Student: Which surface of Bacillus subtilis YlxR does this antibody Fv cover?

The target sequence is: MNKHKKIPLRKCVVTGEMKPKKELIRVVRSKEGEISVDPTGKKNGRGAYLTLDKECILAAKKKNTLQNQFQSQIDDQIFDELLELAEKVKK

The starting Fv is: VH: EVQLVQSGAEVKKPGASVKVSCKASGYTFTRYFMHWVRQAPGQGLEWIGGINPYNGNTIYRRKFQGRVTMTADTSTSTVYMELSSLRSEDTAVYYCARNQLWYFDYWGQGTLVTVSS VL: DVQVTQSPSSLSASVGDRVTITCRSSQSVIGLEDKYPLSWYLHKPGKAPQLLIYEASTRASGVPDRFSGSGSGTDFTLTISSLQPEDFATYYCMQGSPNSYTFGQGTKVEIK

Predicted structure:
Amino acid sequence: MNKHKKIPLRKCVVTGEMKPKKELIRVVRSKEGEISVDPTGKKNGRGAYLTLDKECILAAKKKNTLQNQFQSQIDDQIFDELLELAEKVKK
Amino acid sequence: EVQLVQSGAEVKKPGASVKVSCKASGYTFTRYFMHWVRQAPGQGLEWIGGINPYNGNTIYRRKFQGRVTMTADTSTSTVYMELSSLRSEDTAVYYCARNQLWYFDYWGQGTLVTVSS
Amino acid sequence: DVQVTQSPSSLSASVGDRVTITCRSSQSVIGLEDKYPLSWYLHKPGKAPQLLIYEASTRASGVPDRFSGSGSGTDFTLTISSLQPEDFATYYCMQGSPNSYTFGQGTKVEIK
């Protein structure tokens, strides 16, 4: 294994695991308080990463993980979007 | 422009309750939590709690749990804080403050609540 | 619960002086993108508090560049590089966390 080649890792805010960015999805809060799903990682604001997996997304919703991380309301539409993306990547 | 305008000064007796309002304008009211902070004479700033104005969910500092109630009215973009069983040490200026990701970027002008017998 | 201690509680200074105020948290808290959720406020009697610094070191909009914040972990510093007449006030740090907000006890900066 080539040890000097470093894969970018991010912490999943739900599980606490460090994972490659490609296994995660970014959710971002803009300075105007807008919350959005950020598949490209390029949106401005402060982002949280979570594992792009149905169980992780549902756990985040149930435990208010993203609401606590952003100090902001997270609309159900955000979780619906995340679940749709998780289904696409799985197949 | 963001503005937070609070209700006027109140004078109360020990054991009574007080309800202070904070009307927000210039931004999307439900996108930001609203917090309350007070300052008693000769004392520092003290965080009381906050409310999610979208769904009414609250978090209170343990010291105030059981005596404080925060509510929000989205139709008027107004947050309320009610403090019950007032004591003389509750005399303070009460501020509302808008929460931007773990800091308070805009503040109301303050409401003096005086508790005296 | 996070406890926050400011030092000093008060100080006397002259216009033009460099002022340093410290803030220490009982535990380290790291927010999104490894930013410290620590902020600094200026408060004058009869006025609302004013945000100066957020995320430990970022100046809020409209805040003069003589104000700077630094620090990491549990130890943070607010520096006023050249004190101006309008800077005589009480300064507070605040440690944010998902479940609570804690102010330091304040530092009163008085004219010498």
């Amino acid at each position: 294994m080539n040890k000097h080649k470093k894969i970018p890792l991010r912490k999943c805010v739900v599980t606490g695991e460090m994972k490659p960015k490609k296994e995660l999805i970014r959710v971002v809060r803009s300075k105007e308080g807008e919350i959005s799903v950020d598949p490209t990682g390029k949106k401005n604001g402060r982002g949280a990463y979570l594992t792009l997996d149905k169980e992780c997304i549902l756990a985040a919703k149930k435990k208010n993980t993203l609401q606590n991380q952003f100090q902001s309301q997270i609309d159900d539409q955000i979780f619906d979007e995340l679940l749709e993306l998780a289904e696409k990547v799985k197949k | 422009e963001v503005q937070l305008v609070q209700s006027g000064a109140e004078v109360k007796k020990p054991g009574a309750s007080v309800k202070v309002s904070c009307k927000a304008s210039g931004y999307t009211f439900t996108r930001y939590f609203m917090h309350w902070v007070r300052q008693a004479p000769g004392q520092g700033l003290e965080w009381i709690g906050g409310i999610n104005p979208y769904n009414g969910n609250t978090i209170y500092r343990r010291k105030f749990q059981g005596r404080v109630t925060m509510t929000a009215d989205t139709s008027t973009s107004t947050v309320y804080m009610e403090l019950s069983s007032l004591r003389s040490e509750d005399t303070a200026v009460y501020y509302c403050a808008r929460n931007q990701l773990w800091y308070f970027d805009y503040w109301g002008q303050g409401t003096l609540v005086t508790v005296s017998s | 619960d996070v406890q926050v201690t400011q030092s000093p509680s008060s100080l006397s200074a002259s216009v033009g002086d460099r002022v340093t105020i410290t803030c220490r948290s009982s535990q380290s808290v790291i927010g999104l993108e490894d930013k410290y959720p620590l902020s600094w406020y200026l408060h004058k009697p009869g006025k609302a508090p004013q945000l100066l610094i957020y995320e430990a070191s970022t100046r809020a909009s409209g805040v003069p560049d003589r104000f700077s914040g630094s620090g990491s972990g549990t130890d943070f510093t607010l520096t006023i590089s050249s004190l101006q007449p309008e800077d005589f006030a009480t300064y507070y740090c605040m440690q944010g966390s998902p479940n609570s907000y804690t102010f330091g006890q304040g530092t009163k900066v008085e004219i010498k």

Tutor: Its heavy chain (HC) covers the target's Arg29 to Glu34 and Gln67 to Gln73 stretches, while its light chain (LC) centres on the strand carrying Arg46. Binder residues carry HC or LC here, unprefixed residues are the target's, and numbering is sequential along each chain. All structures and binding effects are computed, and would need experiments to confirm them.

Student: Relative to the starting design, would HC W102H be expected to raise or lower binding?

Tutor: Neither; it would likely leave predicted binding unchanged. HC Trp102 rests against Gln69 and Gln71. Histidine still meets Gln71 and hydrogen-bonds to the Gln69 backbone, apparently an even trade. The starting design remains the current lead.

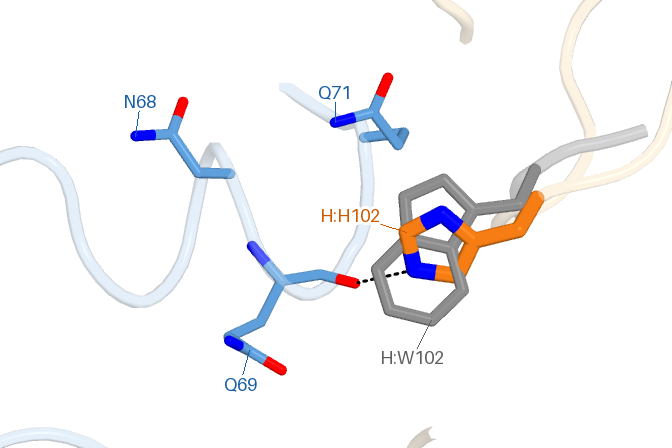
HC W102H is shown near Gln69 and Gln71, with the old side chain gray, the new one orange and target residues blue. Here and below, any dashes link polar atoms that lie close in one sampled model; some don't hold up in repeat predictions, and the text doesn't count them.

Student: Does LC L32S compromise predicted binding relative to the current lead?

Tutor: Yes, it is expected to. LC Leu32 lies across Arg46, Gly47, Ala48, Gln69 and Phe70, bridging a strand and a helix. Serine bonds to the Gly47 backbone but packs only against Arg46, which probably cannot repay the lost nonpolar coverage.

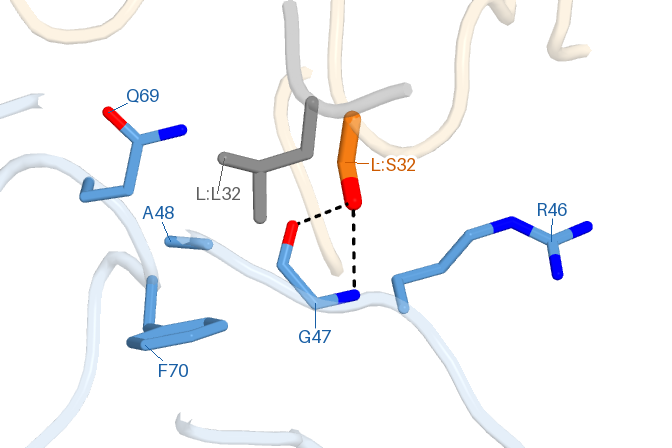
LC L32S is shown with Arg46, Gly47, Ala48, Gln69 and Phe70.

Student: Does HC R31K/W102S with LC Y101F weaken or strengthen the modelled grip?

Tutor: It strengthens the predicted grip slightly, and this variant becomes the current lead. HC Lys31 keeps arginine's contacts with Glu34 and Ser72, leaves Gly33 and adds a backbone hydrogen bond with Arg29. HC Ser102 gives up tryptophan's packing, and LC Phe101 loses tyrosine's hydrogen bond to Gln71. No single substitution can take the credit.

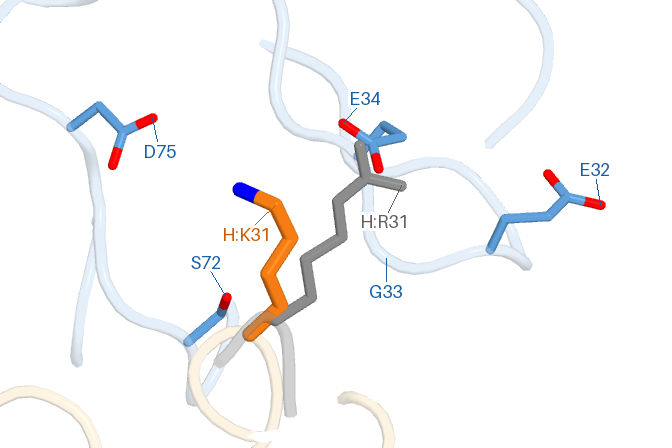
HC R31K is shown with Gly33, Glu34 and Ser72.

Student: Would HC F33I/N52T with LC E33D be predicted to raise or lower binding?

Tutor: Neither, most likely. HC Ile33 keeps Gln71 but loses the ring's contacts with Gln67 and Ser72, and HC Thr52 drops the hydrogen bond to Gln73. The shorter LC Asp33 retains the salt bridge to Arg26, loses that to Arg46 and adds a backbone bond with Gly47, which may partly compensate.

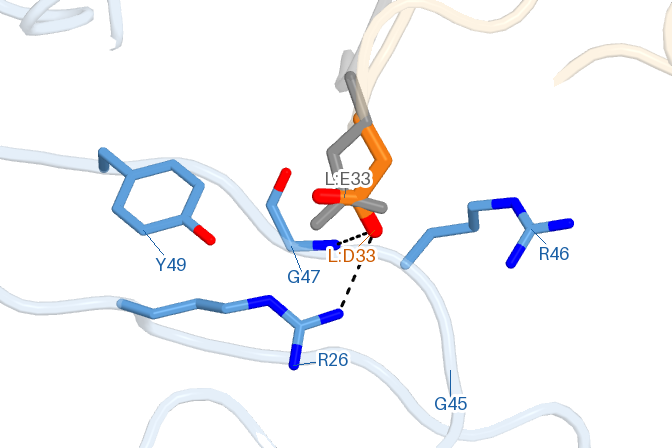
LC E33D is shown with Arg26, Arg46 and Gly47.

Student: Does HC N99V compromise computed binding?

Tutor: No, it's a predicted improvement, and it joins the current lead. In the third heavy-chain loop, valine lies against Gln71 as asparagine does, while HC Phe33, HC His35 and LC Pro98 gain hydrogen bonds with that residue. A compact, branched side chain may help seat Gln71 among these partners.

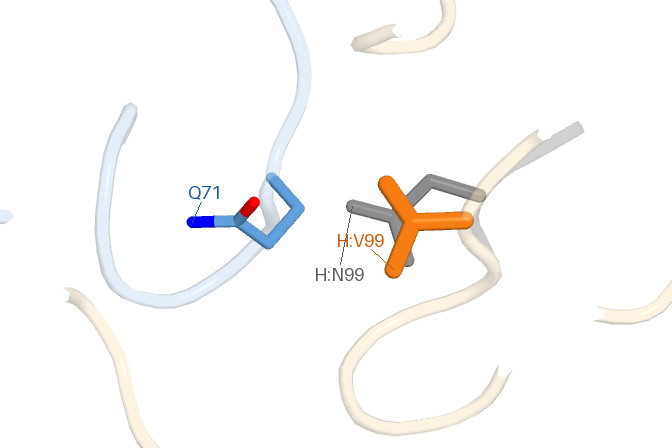
HC N99V is shown beside Gln71.

Student: Is HC Q100N predicted to weaken or strengthen the grip?

Tutor: Neither, the modelled grip is essentially unchanged. HC Gln100 hydrogen-bonds to Arg29 and the Lys31 backbone. The shorter amide keeps only the Arg29 bond, suggesting that the other is dispensable. The lead keeps glutamine.

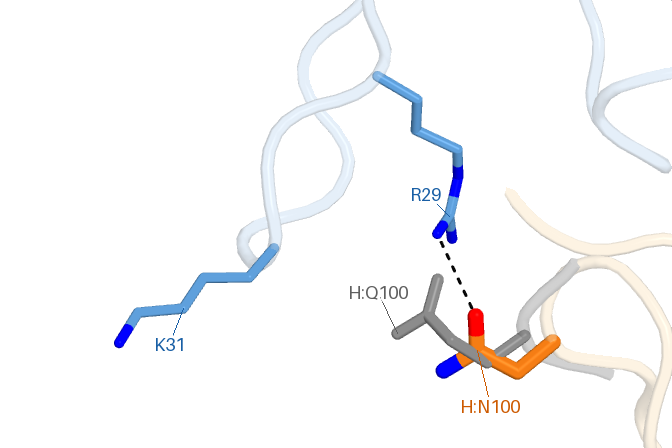
HC Q100N is shown with Arg29 and Lys31.

Student: Would LC L32W be expected to raise or lower binding?

Tutor: Lower it, most likely. Tryptophan keeps Arg46 and Gly47 and reaches Gln69, but loses Ala48 and Phe70, and neighbouring LC Glu33 loses its bond to the Gly47 backbone. Since serine also falls short, this site seems to suit a medium-sized nonpolar side chain.

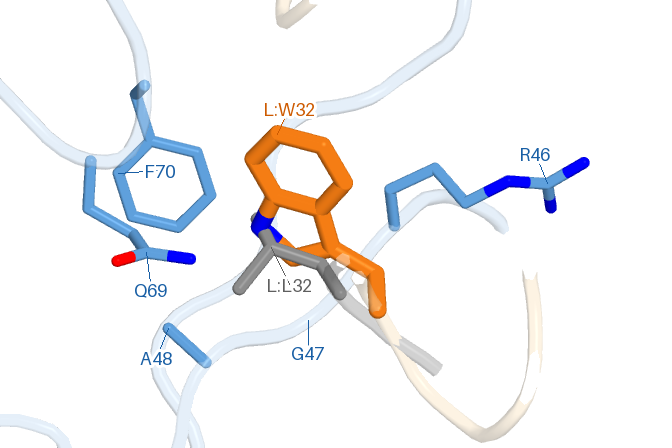
LC L32W is shown with Arg46, Gly47, Ala48, Gln69 and Phe70.

Student: Does LC F101N compromise predicted binding?

Tutor: No, it is computed to match the current lead. LC Phe101 leans on Gln71 in the lead, whereas asparagine has no lasting target contact. The ring may contribute little, or new contacts between HC Thr30 and Gln73 may cover its loss.

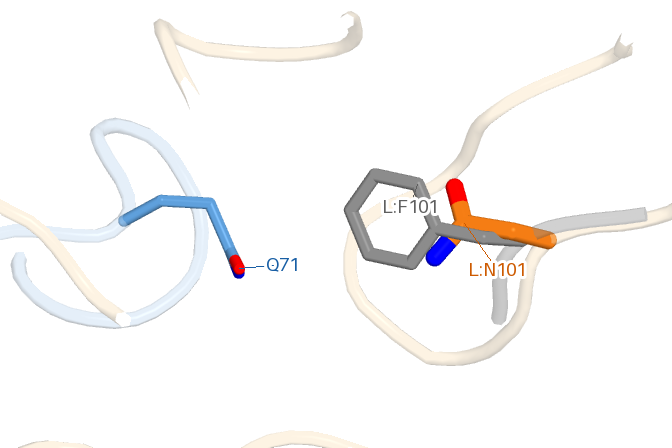
LC F101N is shown beside Gln71.

Student: Does LC K35V loosen or tighten the binder's modelled hold?

Tutor: Neither, by prediction. LC Lys35 lies against Arg46, putting two positive charges close together. Valine keeps the contact without the charge, so that repulsion apparently costs little. Lysine stays.

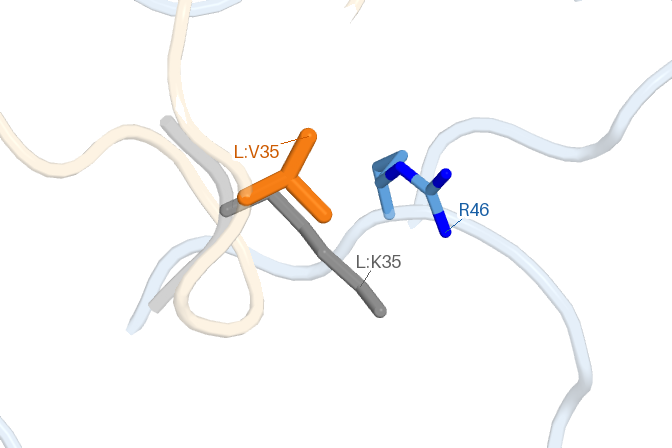
LC K35V is shown beside Arg46.

Student: Would HC T30M be expected to raise or lower binding?

Tutor: It is predicted to leave binding unchanged. Threonine and methionine both merely graze Gln73, so the longer side chain seems to find nothing useful at this edge of the interface.

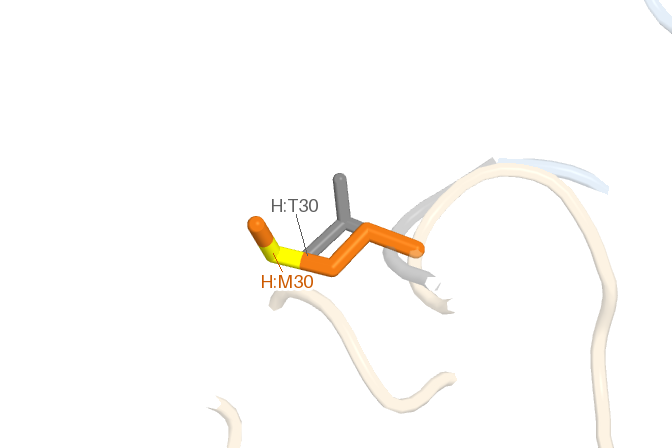
HC T30M is shown with no target residue close enough to draw.

Student: Is HC Q100D expected to compromise binding?

Tutor: Yes, slightly, in the predictions. Aspartate forms a salt bridge with Arg29 in place of glutamine's hydrogen bonds to Arg29 and the Lys31 backbone. Similarly sized asparagine is tolerated, so the small penalty may come from stripping water from a charged group.

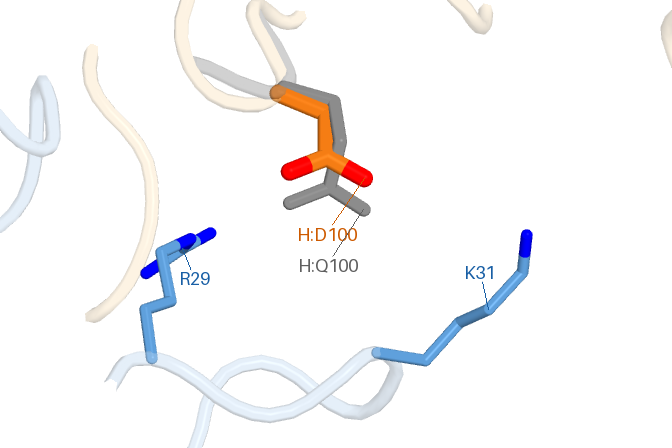
HC Q100D is shown with Arg29 and Lys31.

Student: Does HC F33S/H35S with LC K35E weaken or strengthen the computed grip?

Tutor: It weakens the predicted grip greatly. HC Phe33 covers Gln67, Gln71 and Ser72 and shares a backbone bond with Gln71, to which HC His35 also hydrogen-bonds. The serines surrender nearly all of this, while LC Glu35 gains a salt bridge with Arg46. Dismantling the surroundings of Gln71 is a plausible cause, but the light-chain substitution could also contribute.

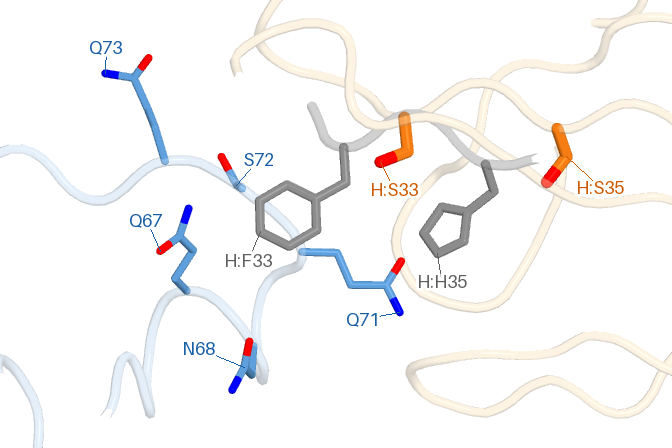
HC F33S/H35S is shown with Gln67, Gln71 and Ser72.

Student: Would HC Q100D combined with LC P37T/N99G be predicted to raise or lower binding?

Tutor: Neither, most likely. HC Asp100 again trades its hydrogen bonds for a salt bridge with Arg29. LC position 37 has no stable target contact either way, and LC position 99 goes from brushing Asn68 to brushing Gln71. These contacts don't explain why aspartate's small penalty disappears.

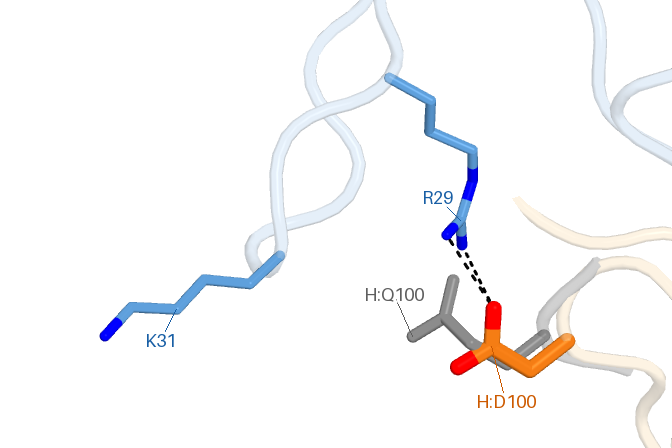
HC Q100D is shown near Arg29 and Lys31.

Student: Does HC V99S/L101Q/S102G compromise modelled binding?

Tutor: No, it is expected to match the current lead. HC Ser99 hydrogen-bonds to Gln71 instead of packing against it. HC Gln101 keeps leucine's contact with Phe70 but exchanges Arg46 for packing and a hydrogen bond with Arg29, and HC position 102 stays disengaged. New polar bonds may offset the lost packing. The lead is unchanged.

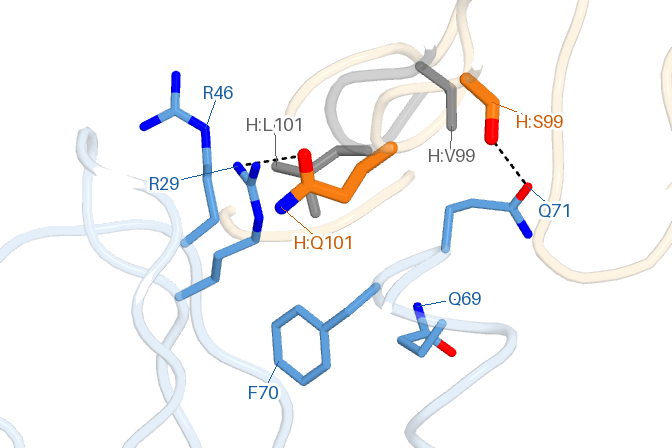
HC V99S/L101Q is shown with Arg29, Arg46, Phe70 and Gln71.

Student: Is HC Y32N/L101Q with LC E55Q expected to weaken or strengthen the grip?

Tutor: It weakens the modelled grip by a wide margin. HC Tyr32 rests on Arg29 and bonds to the Glu32 backbone, whereas asparagine scarcely reaches the target. HC Gln101 meets Arg29 instead of Arg46 and Phe70, and LC Gln55 replaces a salt bridge to Arg46 with a hydrogen bond and packing. HC L101Q is tolerated in the previous variant, which casts suspicion on the lost ring or charge without isolating either.

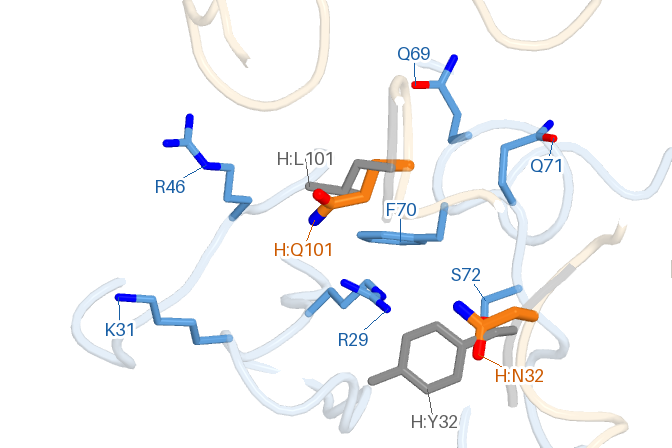
HC Y32N/L101Q is shown with Arg29, Arg46, Phe70 and Gln71.

Student: Would HC Y32F be expected to raise or lower binding?

Tutor: Raise it, most likely, and this variant becomes the current lead. Removing the hydroxyl costs the bond to the Glu32 backbone, but the ring now lies against both Arg29 and Glu32. Elsewhere, LC Leu32 regains Gln69 and LC Glu33 regains its salt bridge with Arg46. The ring may settle better with no hydroxyl to accommodate.

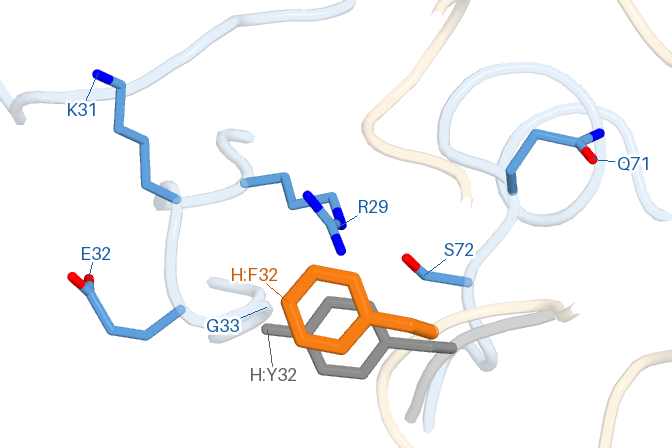
HC Y32F is shown with Arg29, Lys31, Glu32 and Gly33.

Student: Does LC K35D compromise computed binding?

Tutor: Yes, predicted binding falls sharply. Aspartate turns the like-charge pairing with Arg46 into a salt bridge, but no longer packs against it, and HC Lys31 loses contacts with Arg29, Gly33 and Glu34. Since valine is tolerated, packing may matter more here than positive charge. LC Glu33 and LC Glu55 already pair with Arg46, so another acid might also crowd negative charges together.

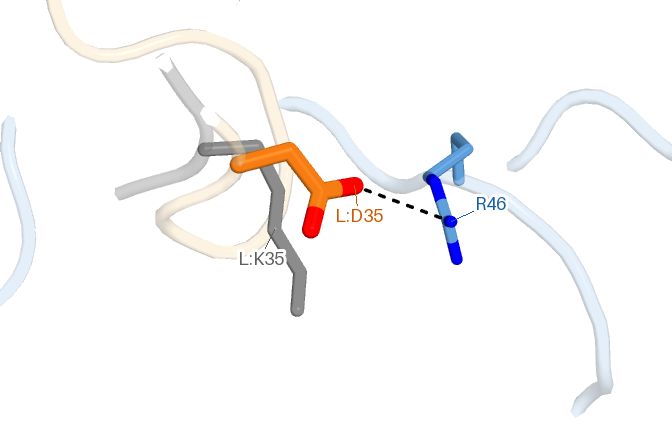
LC K35D is shown beside Arg46.

Student: Does the reversion HC K31R weaken or strengthen the predicted grip?

Tutor: Neither, the computed grip is about the same, and lysine stays. Both residues touch Gly33, form a salt bridge with Glu34 and make a backbone bond with Ser72. Only lysine has the backbone bond with Arg29, which appears to matter little.

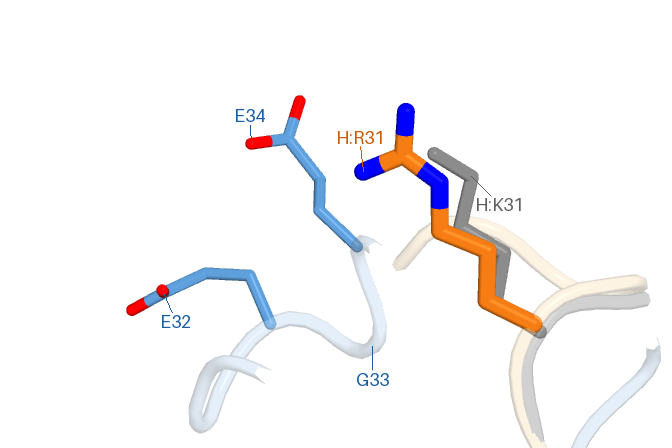
HC K31R is shown with Glu32, Gly33 and Glu34.

Student: Would LC I30Q be expected to raise or lower binding?

Tutor: It would likely make no difference. Neither isoleucine nor glutamine holds a persistent contact with the target, which is probably why the change in polarity is tolerated.

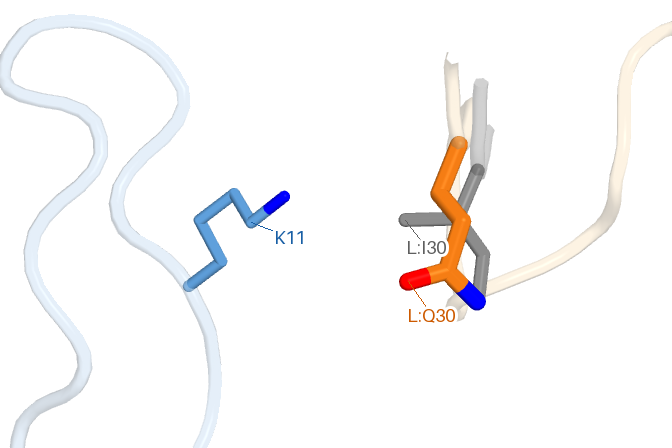
LC I30Q is shown with the target's Lys11.

Student: Which design comes out best overall?

Tutor: The one carrying HC R31K/Y32F/N99V/W102S and LC Y101F. It is predicted to bind far better than the start, and its interface is modelled with confidence.

Its sequence is: VH: EVQLVQSGAEVKKPGASVKVSCKASGYTFTKFFMHWVRQAPGQGLEWIGGINPYNGNTIYRRKFQGRVTMTADTSTSTVYMELSSLRSEDTAVYYCARVQLSYFDYWGQGTLVTVSS VL: DVQVTQSPSSLSASVGDRVTITCRSSQSVIGLEDKYPLSWYLHKPGKAPQLLIYEASTRASGVPDRFSGSGSGTDFTLTISSLQPEDFATYYCMQGSPNSFTFGQGTKVEIK

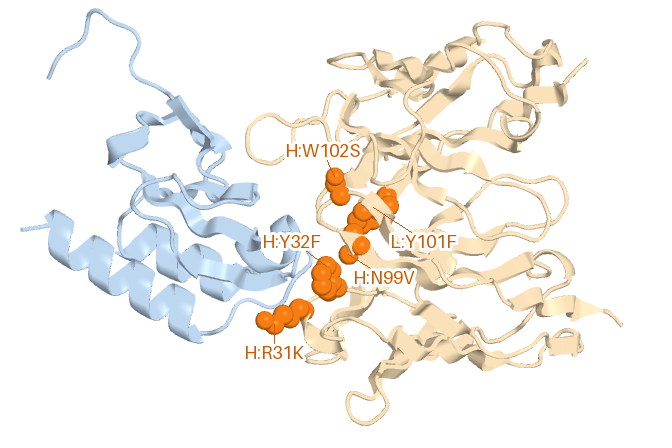
The whole final complex is shown with the target pale blue, the binder pale orange and side chains that differ from the start as orange spheres.

Student: What does this target want from a binder?

Tutor: The predictions favor close packing around three polar residues. At Gln71, they favor compact HC Val99 beside the ring of HC Phe33 and a hydrogen bond from HC His35, although isoleucine at HC 33 and serine at HC 99 are tolerated in combinations. At Arg29, they favor an aromatic ring at HC 32, phenylalanine over tyrosine, and a neutral amide at HC 100, with lysine or arginine at HC 31 facing nearby Glu34. At Arg46, they favor leucine at LC 32 reaching across to Phe70, in a design where HC Leu101 adds packing and LC Glu33 and LC Glu55 supply salt bridges.

HC positions 30 and 102 and LC positions 30 and 101 appear permissive. The predictions argue against a small polar or very bulky residue at LC 32, an acid at LC 35, and combinations that replace the rings of the first heavy-chain loop with small polar side chains. On this surface, a new salt bridge alone is no reason to expect tighter binding.